How can a small protein cover a patch of hydrophobic side chains while also accommodating the charged and polar groups around it? That is the problem posed by this site on the ribonuclease VapC from Pseudomonadota, and the candidate is a helical minibinder of 94 residues. Every structure and binding outcome here comes from computation, and none has been measured.

The target sequence is: MLIDTDVLIWMTRGHAAAAARLQLISPWRISAVTYIELVQGCRDKQELKRIKQGLAQCDTCIVPVTASISARAMDLVDIYALSHNMQLGDALIAATALEHGNTVLTANAKHFGPVDGLRIELFTP

The starting binder is: SKMEEKMKKIVEEIKKKGEEMLKELEEFMGEVPKEEIKKVFNAGLKDFVEMYKKNGKTPTKKDVAKFLFAQLMIALYIAREFREELEKEKGGNQ

A model of the two together, with the target as the first chain:
Amino acid sequence: MLIDTDVLIWMTRGHAAAAARLQLISPWRISAVTYIELVQGCRDKQELKRIKQGLAQCDTCIVPVTASISARAMDLVDIYALSHNMQLGDALIAATALEHGNTVLTANAKHFGPVDGLRIELFTP
Amino acid sequence: SKMEEKMKKIVEEIKKKGEEMLKELEEFMGEVPKEEIKKVFNAGLKDFVEMYKKNGKTPTKKDVAKFLFAQLMIALYIAREFREELEKEKGGNQ
């Protein structure tokens, strides 16, 4: 299971439903894009410190953006950017999931639904 | 049963870490809503225990780490809202 950024943001903002869903996932896998987005969303240094420590203590697998994943993401935006308004983060996360055969856990299935061969599990907050 | 004894020990450990978390929050944030944080933590712990019992499983160390991480984030959120309300009342009370 590759965890989309939005699900982790819901948990880090104190949403119990996101925490409960993530509790059942082992191991946690996230894109390096998701890690970057979480850090950018921190409100202060204490939140940043706690998020980094928590991800490490949970043995979270951070999947790098490889050359292959980058190329897949470019192909995805060539197809879906104009038709479905595919954003940079969604393209990289979708490419990562396709590369590794992961299902994407997301609160926003509309961003991933058009992608051929991508498996999605919807998280409803 | 042996599963029930293991769960009791895990719950005792989690409660201890919850008390330490609350002490740390108070030390670096000042006054926090202790009773609200405790209430939410205990409700979450109840849900945690029920989740693992329902599946016939005992939580691993990583499962406990995930729970405690989530509870810390929730407690931080509660504490920040409380501190913001205190600052509004202090600033508005002339």
């Amino acid at each position: 299971m590759l965890i989309d950024t939005d699900v982790l943001i819901w948990m880090t903002r104190g949403h119990a439903a996101a925490a409960a869903r993530l509790q059942l996932i082992s191991p946690w896998r996230i894109s390096a894009v998701t890690y970057i987005e979480l850090v950018q969303g921190c409100r202060d240094k204490q939140e940043l410190k706690r998020i980094k420590q928590g991800l490490a203590q949970c043995d979270t697998c951070i999947v790098p953006v490889t050359a292959s994943i980058s190329a897949r993401a470019m192909d995805l935006v060539d197809i879906y950017a104009l038709s479905h308004n595919m954003q940079l983060g969604d393209a990289l996360i979708a490419a990562t999931a396709l590369e590794h055969g992961n299902t994407v856990l997301t609160a926003n299935a509309k961003h991933f639904g058009p992608v051929d061969g991508l498996r999605i599990e919807l998280f409803t907050p | 049963s042996k599963m029930e004894e293991k769960m009791k020990k895990i719950v005792e450990e989690i409660k201890k870490k919850g008390e330490e978390m609350l002490k740390e929050l108070e030390e670096f944030m000042g006054e926090v809503p202790k009773e609200e944080i405790k209430k939410v933590f205990n409700a979450g712990l109840k849900d945690f225990v029920e989740m693992y019992k329902k599946n016939g499983k005992t939580p691993t160390k990583k499962d406990v780490a995930k729970f405690l991480f989530a509870q810390l984030m929730i407690a931080l959120y509660i504490a920040r809202e409380f501190r913001e309300e205190l600052e509004k009342e202090k600033g508005g009370n002339q």

The binder's third helix lies across target Met11, Trp28, Ile51 and Cys58. Its second helix meets target Gln23, and its first reaches target Gln46 and Arg50. Every mutation is in the binder, and each variant is made from and compared with the template, meaning the best design so far.

Does Glu24→Lys give the binder better affinity than the starting template has? No, predicted affinity is about equal. Glu24, in the first helix, forms a salt bridge with target Arg50, whereas lysine finds no lasting partner. That bridge appears to contribute little, and the template stays.

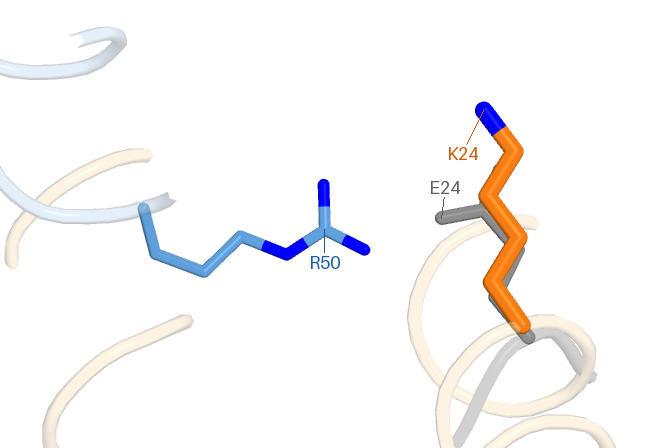
Glu24→Lys is shown near target Arg50, with the old side chain in gray, the new one in orange and the target in blue. Each close-up shows one of several predicted models, with close polar atoms joined by dashes; some don't hold up in repeat predictions, and the text doesn't count them.

Would ordering Asn55→Asp give you a better binder? No, an equivalent one is expected. Neither side chain keeps in touch with the target from this second-helix position, so the added charge presumably has little to act on. Asn55 is retained.

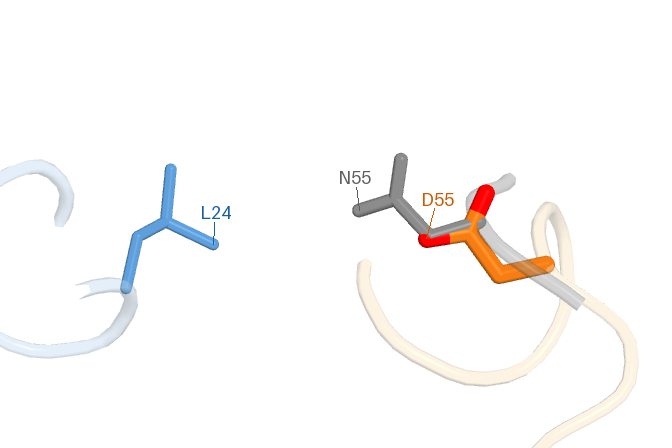
Asn55→Asp is shown with target Leu24.

How does Phe48→Gly/Phe69→Lys compare with the template? It is predicted to underperform by a wide margin. Phe48, in the second helix, rests against target Gln23, while Phe69, in the third, nestles among target Met11, Trp28, Ile51, Gly54 and Cys58. The variant cannot be placed reliably on the target and is dropped. Glycine can loosen a helix and lysine is costly to bury, so either mutation or both could be responsible.

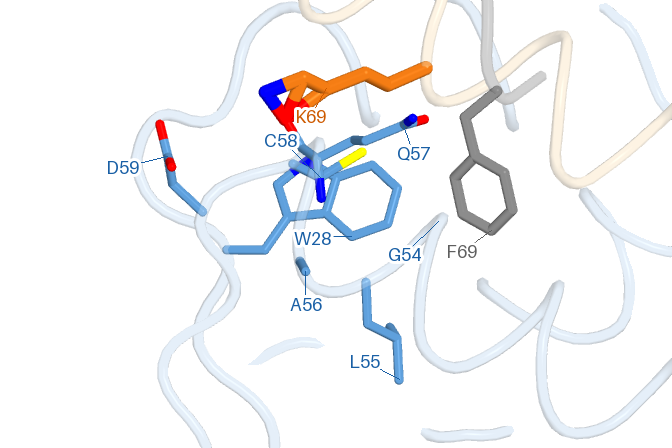
Phe69→Lys is shown with target Trp28 and the stretch from Gly54 to Asp59.

Does Phe69→Leu improve affinity? No, modelled affinity is far poorer. Leucine still reaches target Trp28, Gly54 and Cys58 and adds Leu55, but it lets go of Met11 and Ile51. Binder Leu76 picks up target Ile51 without making good the loss. Hydrophobicity alone seems insufficient here, perhaps because leucine cannot span the pocket as the ring does.

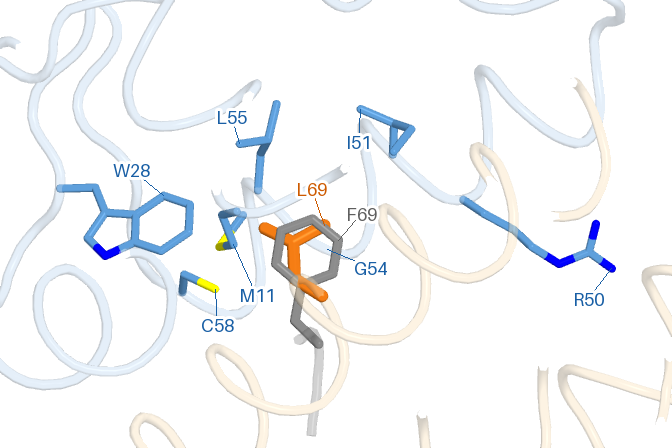
Phe69→Leu is shown among target Met11, Trp28, Ile51, Leu55 and Cys58.

Would Phe69→Trp give you a better binder than you have now? No, the prediction is a worse one. Tryptophan keeps target Met11, Trp28 and Gly54 and hydrogen-bonds to the backbone of Arg50, but loses Ile51 and Cys58. Target Arg50 also gains contact with binder Leu76 and loses its bridge to binder Glu24. The pocket appears to select for shape, with phenylalanine fitting better than either the smaller or the larger replacement, and Phe69 stays.

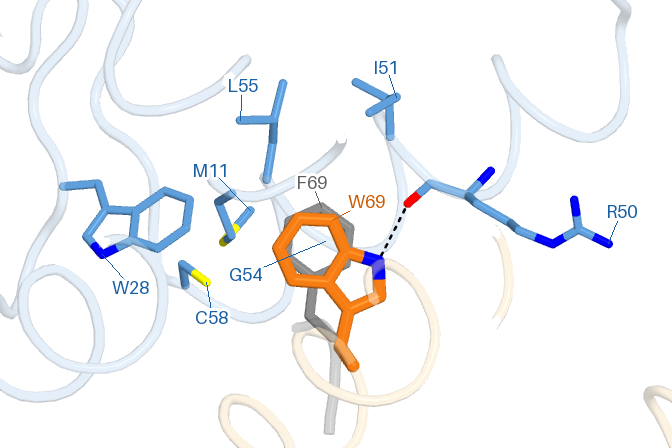
Phe69→Trp is shown among target Met11, Trp28, Arg50, Ile51 and Gly54.

How does Phe67→Glu/Ile74→Val fare against the template? It is computed to fall far short and is set aside. In the template's third helix, Phe67 makes a backbone hydrogen bond with target Gln23, and Ile74 lies against target Gly14. The variant yields no trustworthy bound arrangement to compare. Exchanging a ring for a charge might disturb the helix's packing, but the effects of the two mutations cannot be separated.

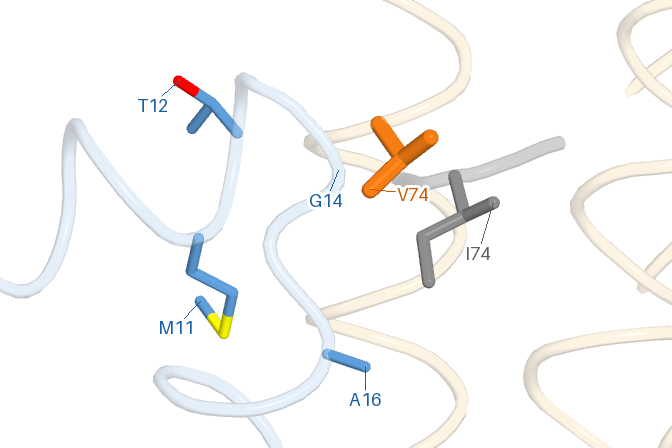
Ile74→Val is shown with target Met11, Thr12, Gly14 and Ala16.

Does Tyr77→Asn give better affinity than the template has? Yes, predicted affinity is far better, and this variant becomes the template. Tyrosine leans on target Arg13, while asparagine sits against Thr12. Elsewhere along the third helix, binder Ala65, Lys66 and Leu76 gain packing with target Cys58, Gln23 and Ile51, respectively. Such widespread changes suggest that removing the bulky ring lets the whole helix settle more snugly.

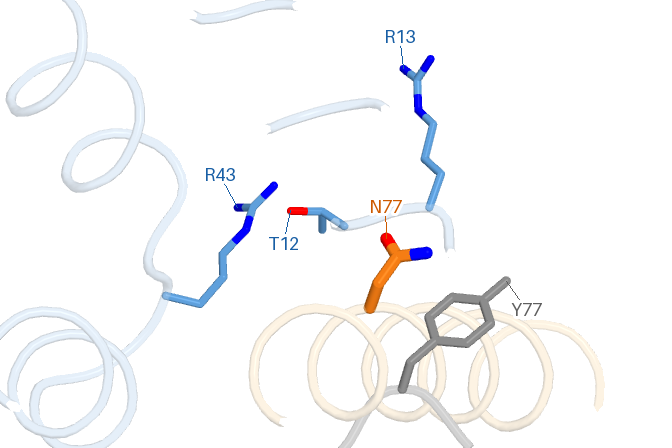
Tyr77→Asn is shown with target Thr12, Arg13 and Arg43.

Would ordering Met73→Ile/Asn77→Lys get you a better binder? No, a far worse one is expected. In the template, Met73 touches target Met11, Thr12 and Ile51, and Asn77 touches Thr12, but the variant has no dependable placement. Branched isoleucine may fit poorly where flexible methionine lay, and lysine may be repelled by target Arg13 and Arg43. Neither idea is tested alone, and neither mutation is kept.

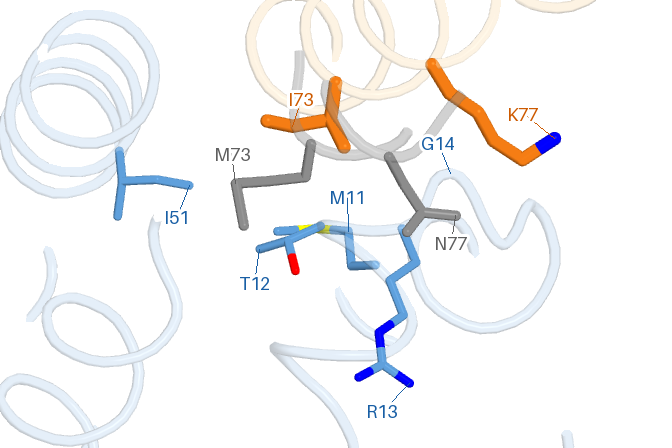
Met73→Ile/Asn77→Lys is shown with target Met11 through Gly14 and Ile51.

What does Phe28→Glu/Met29→Thr do for the binder? The variant is predicted to outperform the template, and replaces it. In the first helix, Phe28 lay against target Gln46 and Glu47, whereas glutamate hydrogen-bonds to Gln46 and forms a salt bridge with Arg50. Binder position 29 only grazes the target, at Glu47 before and Gln46 after. Binder Asn77 gains a hydrogen bond to the backbone of target Thr12 and contact with Arg13, although some other third-helix packing is lost. An acid plausibly suits this basic edge, but the credit belongs to the pair.

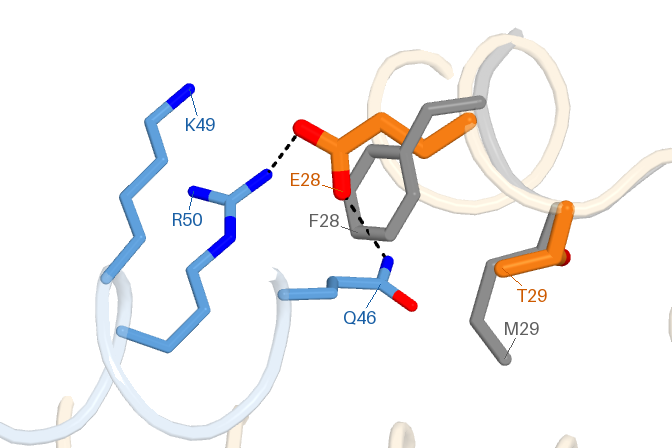
Phe28→Glu/Met29→Thr is shown with target Gln46, Lys49 and Arg50, the old binder superimposed on the new pose.

Does Ala65→Leu raise affinity? No, computed affinity is about the same. This third-helix alanine sits against target Cys58, and leucine merely brushes Gln57 and Cys58. The extra carbons apparently find no cavity to fill, and Ala65 remains.

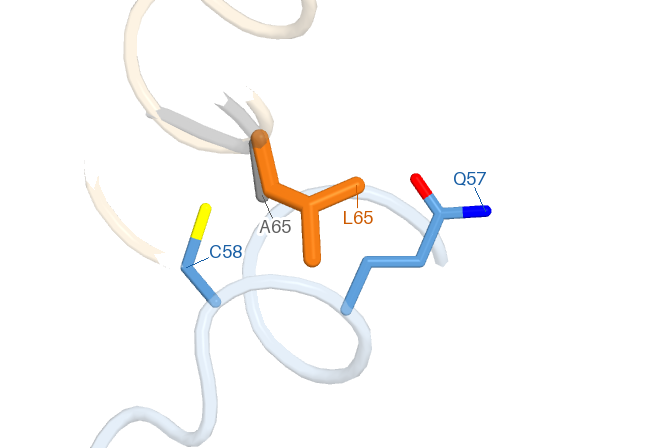
Ala65→Leu is shown with target Gln57 and Cys58.

Would you get a better binder by ordering Leu72→Asp? Yes, a better one is predicted, and it becomes the template. Leucine rests against target Arg50 from the third helix, and aspartate preserves that contact while adding a salt bridge. Binder Glu24 switches from target Arg50 to Lys49, and binder Glu28 trades its hydrogen bond with target Gln46 for packing. The likely lesson is that a residue lying beside an arginine can do more by also complementing its charge.

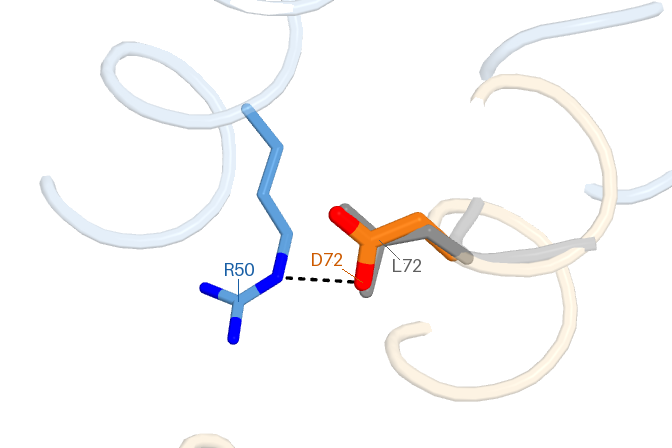
Leu72→Asp is shown with target Arg50.

How does Ala70→Ile measure up to the template? It underperforms in the prediction and is not kept. Alanine, in the third helix, makes only glancing contact with target Met11 and Ala19. Isoleucine presses on these and on target Leu22, Gln23 and Trp28, but binder Glu24 and Glu28 lose their salt bridges to target Lys49. Added bulk may shift the binder enough to spoil distant pairings, so more local contact need not mean a better fit.

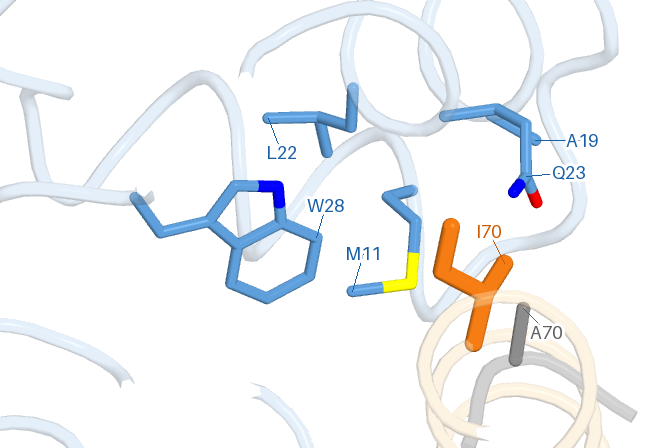
Ala70→Ile is shown with target Met11, Ala19, Leu22, Gln23 and Trp28.

Does Lys66→Ser give better affinity? No, modelled affinity is about equal, and Lys66 stays. From the third helix, lysine hydrogen-bonds to the backbone of target Gln23 and Ile25 and lies along Trp28 and Cys58. Serine bonds to Gln23 and still touches Trp28. Meanwhile binder Lys62 leaves target Asp59 to take up Ile25, Trp28 and Cys58, which suggests that a neighbor can cover for the missing side chain.

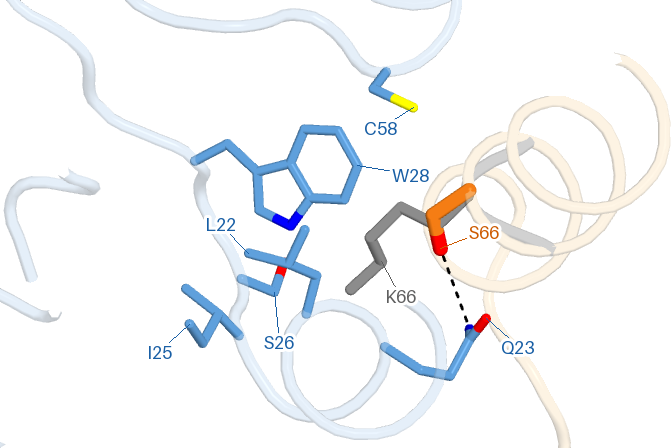
Lys66→Ser is shown with target Gln23, Ile25, Trp28 and Cys58.

Would Arg80→Asn be a better binder to order? No, it is expected to be equivalent, and Arg80 is retained. This third-helix arginine forms salt bridges with target Asp44 and Glu47 but also sits close to the positive target Arg43. Asparagine only skims Asp44. Losing attraction and repulsion together may leave the balance unchanged.

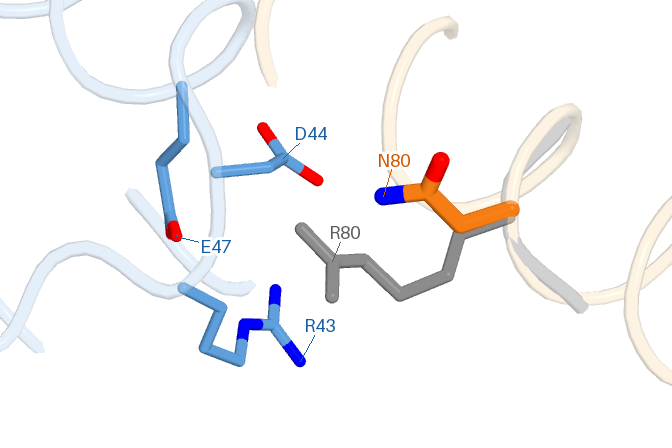
Arg80→Asn is shown with target Arg43, Asp44 and Glu47.

How does Ile74→Arg affect the binder? It is predicted to match the template, which stays as it is. Both side chains lie against target Gly14, in a loop. The position seems tolerant, perhaps because arginine's carbon chain supplies the contact while its charge stays in water.

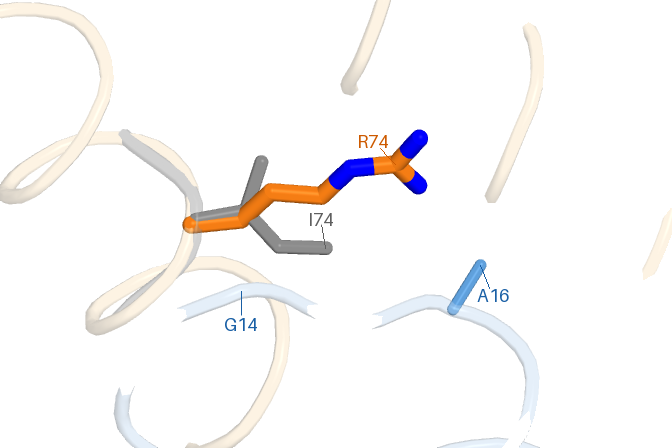
Ile74→Arg is shown with target Gly14 and Ala16.

Does Asp63→Asn strengthen binding? No, computed affinity is about level, and Asp63 remains. This third-helix position makes a backbone hydrogen bond with target Gln23 whichever residue is present, which may explain why its charge matters little. Nearby, binder Lys66 and Phe67 lose their hydrogen bonds with Gln23 while Lys66 gains packing there, with no evident net effect.

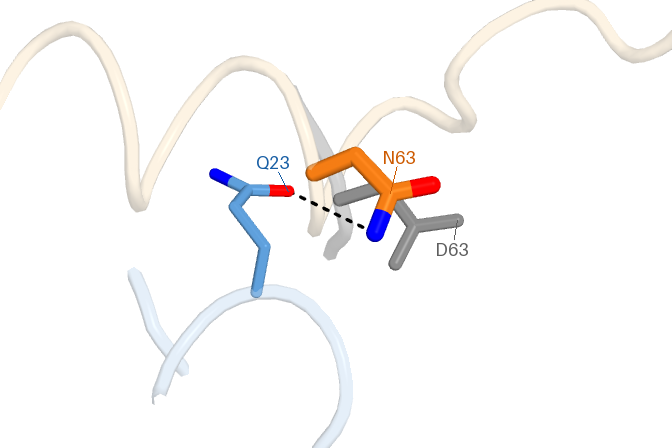
Asp63→Asn is shown with target Gln23.

Would ordering Met51→Gln improve on what you have? No, the prediction is an equivalent binder, so Met51 stays. Methionine in the second helix rests on target Gln23 and Leu24, which glutamine scarcely reaches. That packing appears to be a minor part of the interface.

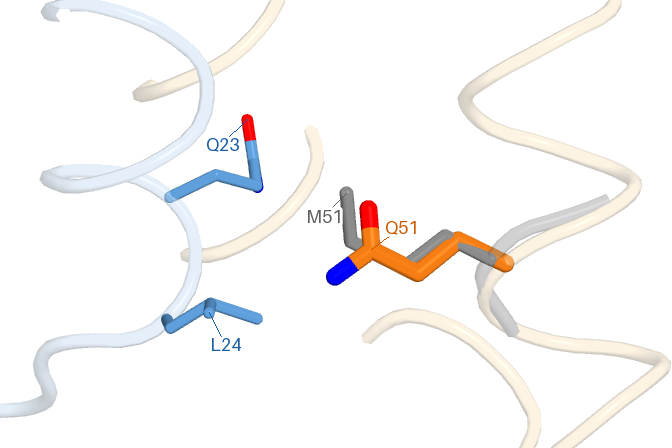
Met51→Gln is shown with target Gln23 and Leu24.

Where does Glu28→Asp/Ile74→Trp stand relative to the template? It is modelled as a match and is not carried forward. The shorter acid keeps the contact with target Gln46 and the salt bridges to Lys49 and Arg50. Tryptophan keeps target Gly14, adds Ala16 and Ala19, and hydrogen-bonds to the backbone of Met11, while binder Asn77 loses hold of target Arg13 and Arg43. Gains and losses may cancel, though each mutation's share is unknown.

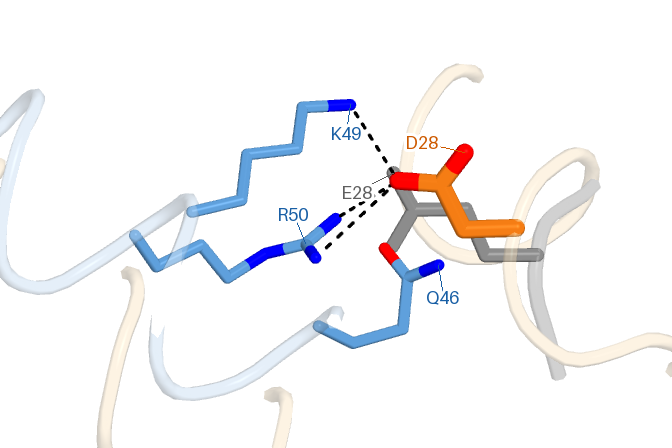
Glu28→Asp is shown with target Gln46, Lys49 and Arg50.

The best design overall carries Phe28→Glu/Met29→Thr/Leu72→Asp/Tyr77→Asn. It is predicted to bind far better than the starting design, and its interface is modelled with confidence.

Its sequence is: SKMEEKMKKIVEEIKKKGEEMLKELEEETGEVPKEEIKKVFNAGLKDFVEMYKKNGKTPTKKDVAKFLFAQDMIALNIAREFREELEKEKGGNQ

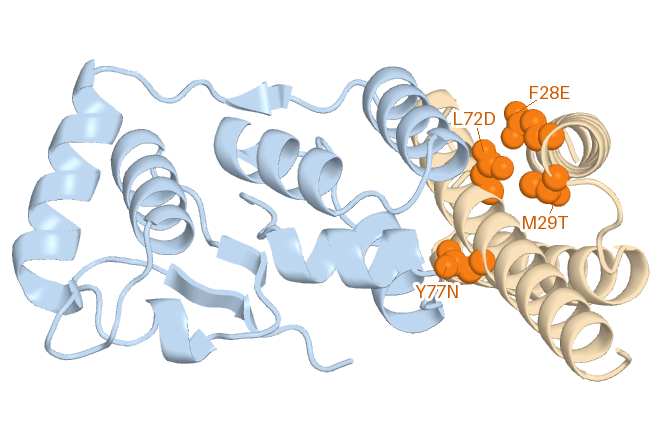
The whole final complex is shown with the target in pale blue, the binder in pale orange and the side chains that differ from the start as orange spheres.

What, then, does this target want from a binder? The predictions favor a third helix anchored by Phe69 in the pocket lined by target Met11, Trp28, Ile51, Gly54, Leu55 and Cys58, with binder Met73 and Leu76 packed farther along. They prefer small alanine to isoleucine at binder position 70, and compact, polar asparagine to tyrosine at 77, beside the target's Thr12 and Arg13. Facing target Lys49 and Arg50, they favor acids: Asp72, supported by a single mutation, and Glu28, supported only in company with Thr29.

Binder positions 24, 51, 55, 63, 65, 66, 74 and 80 each accept a substitution with little predicted change, so even a visible salt bridge or hydrogen bond may be dispensable. What the predictions advise against is shrinking or enlarging Phe69, adding bulk at position 70, and the paired mutations that put a charge at 67, 69 or 77, although the charge itself is not isolated as the cause. The favored binder fits the hydrophobic center closely without crowding it and meets the target's basic edge with negative charge.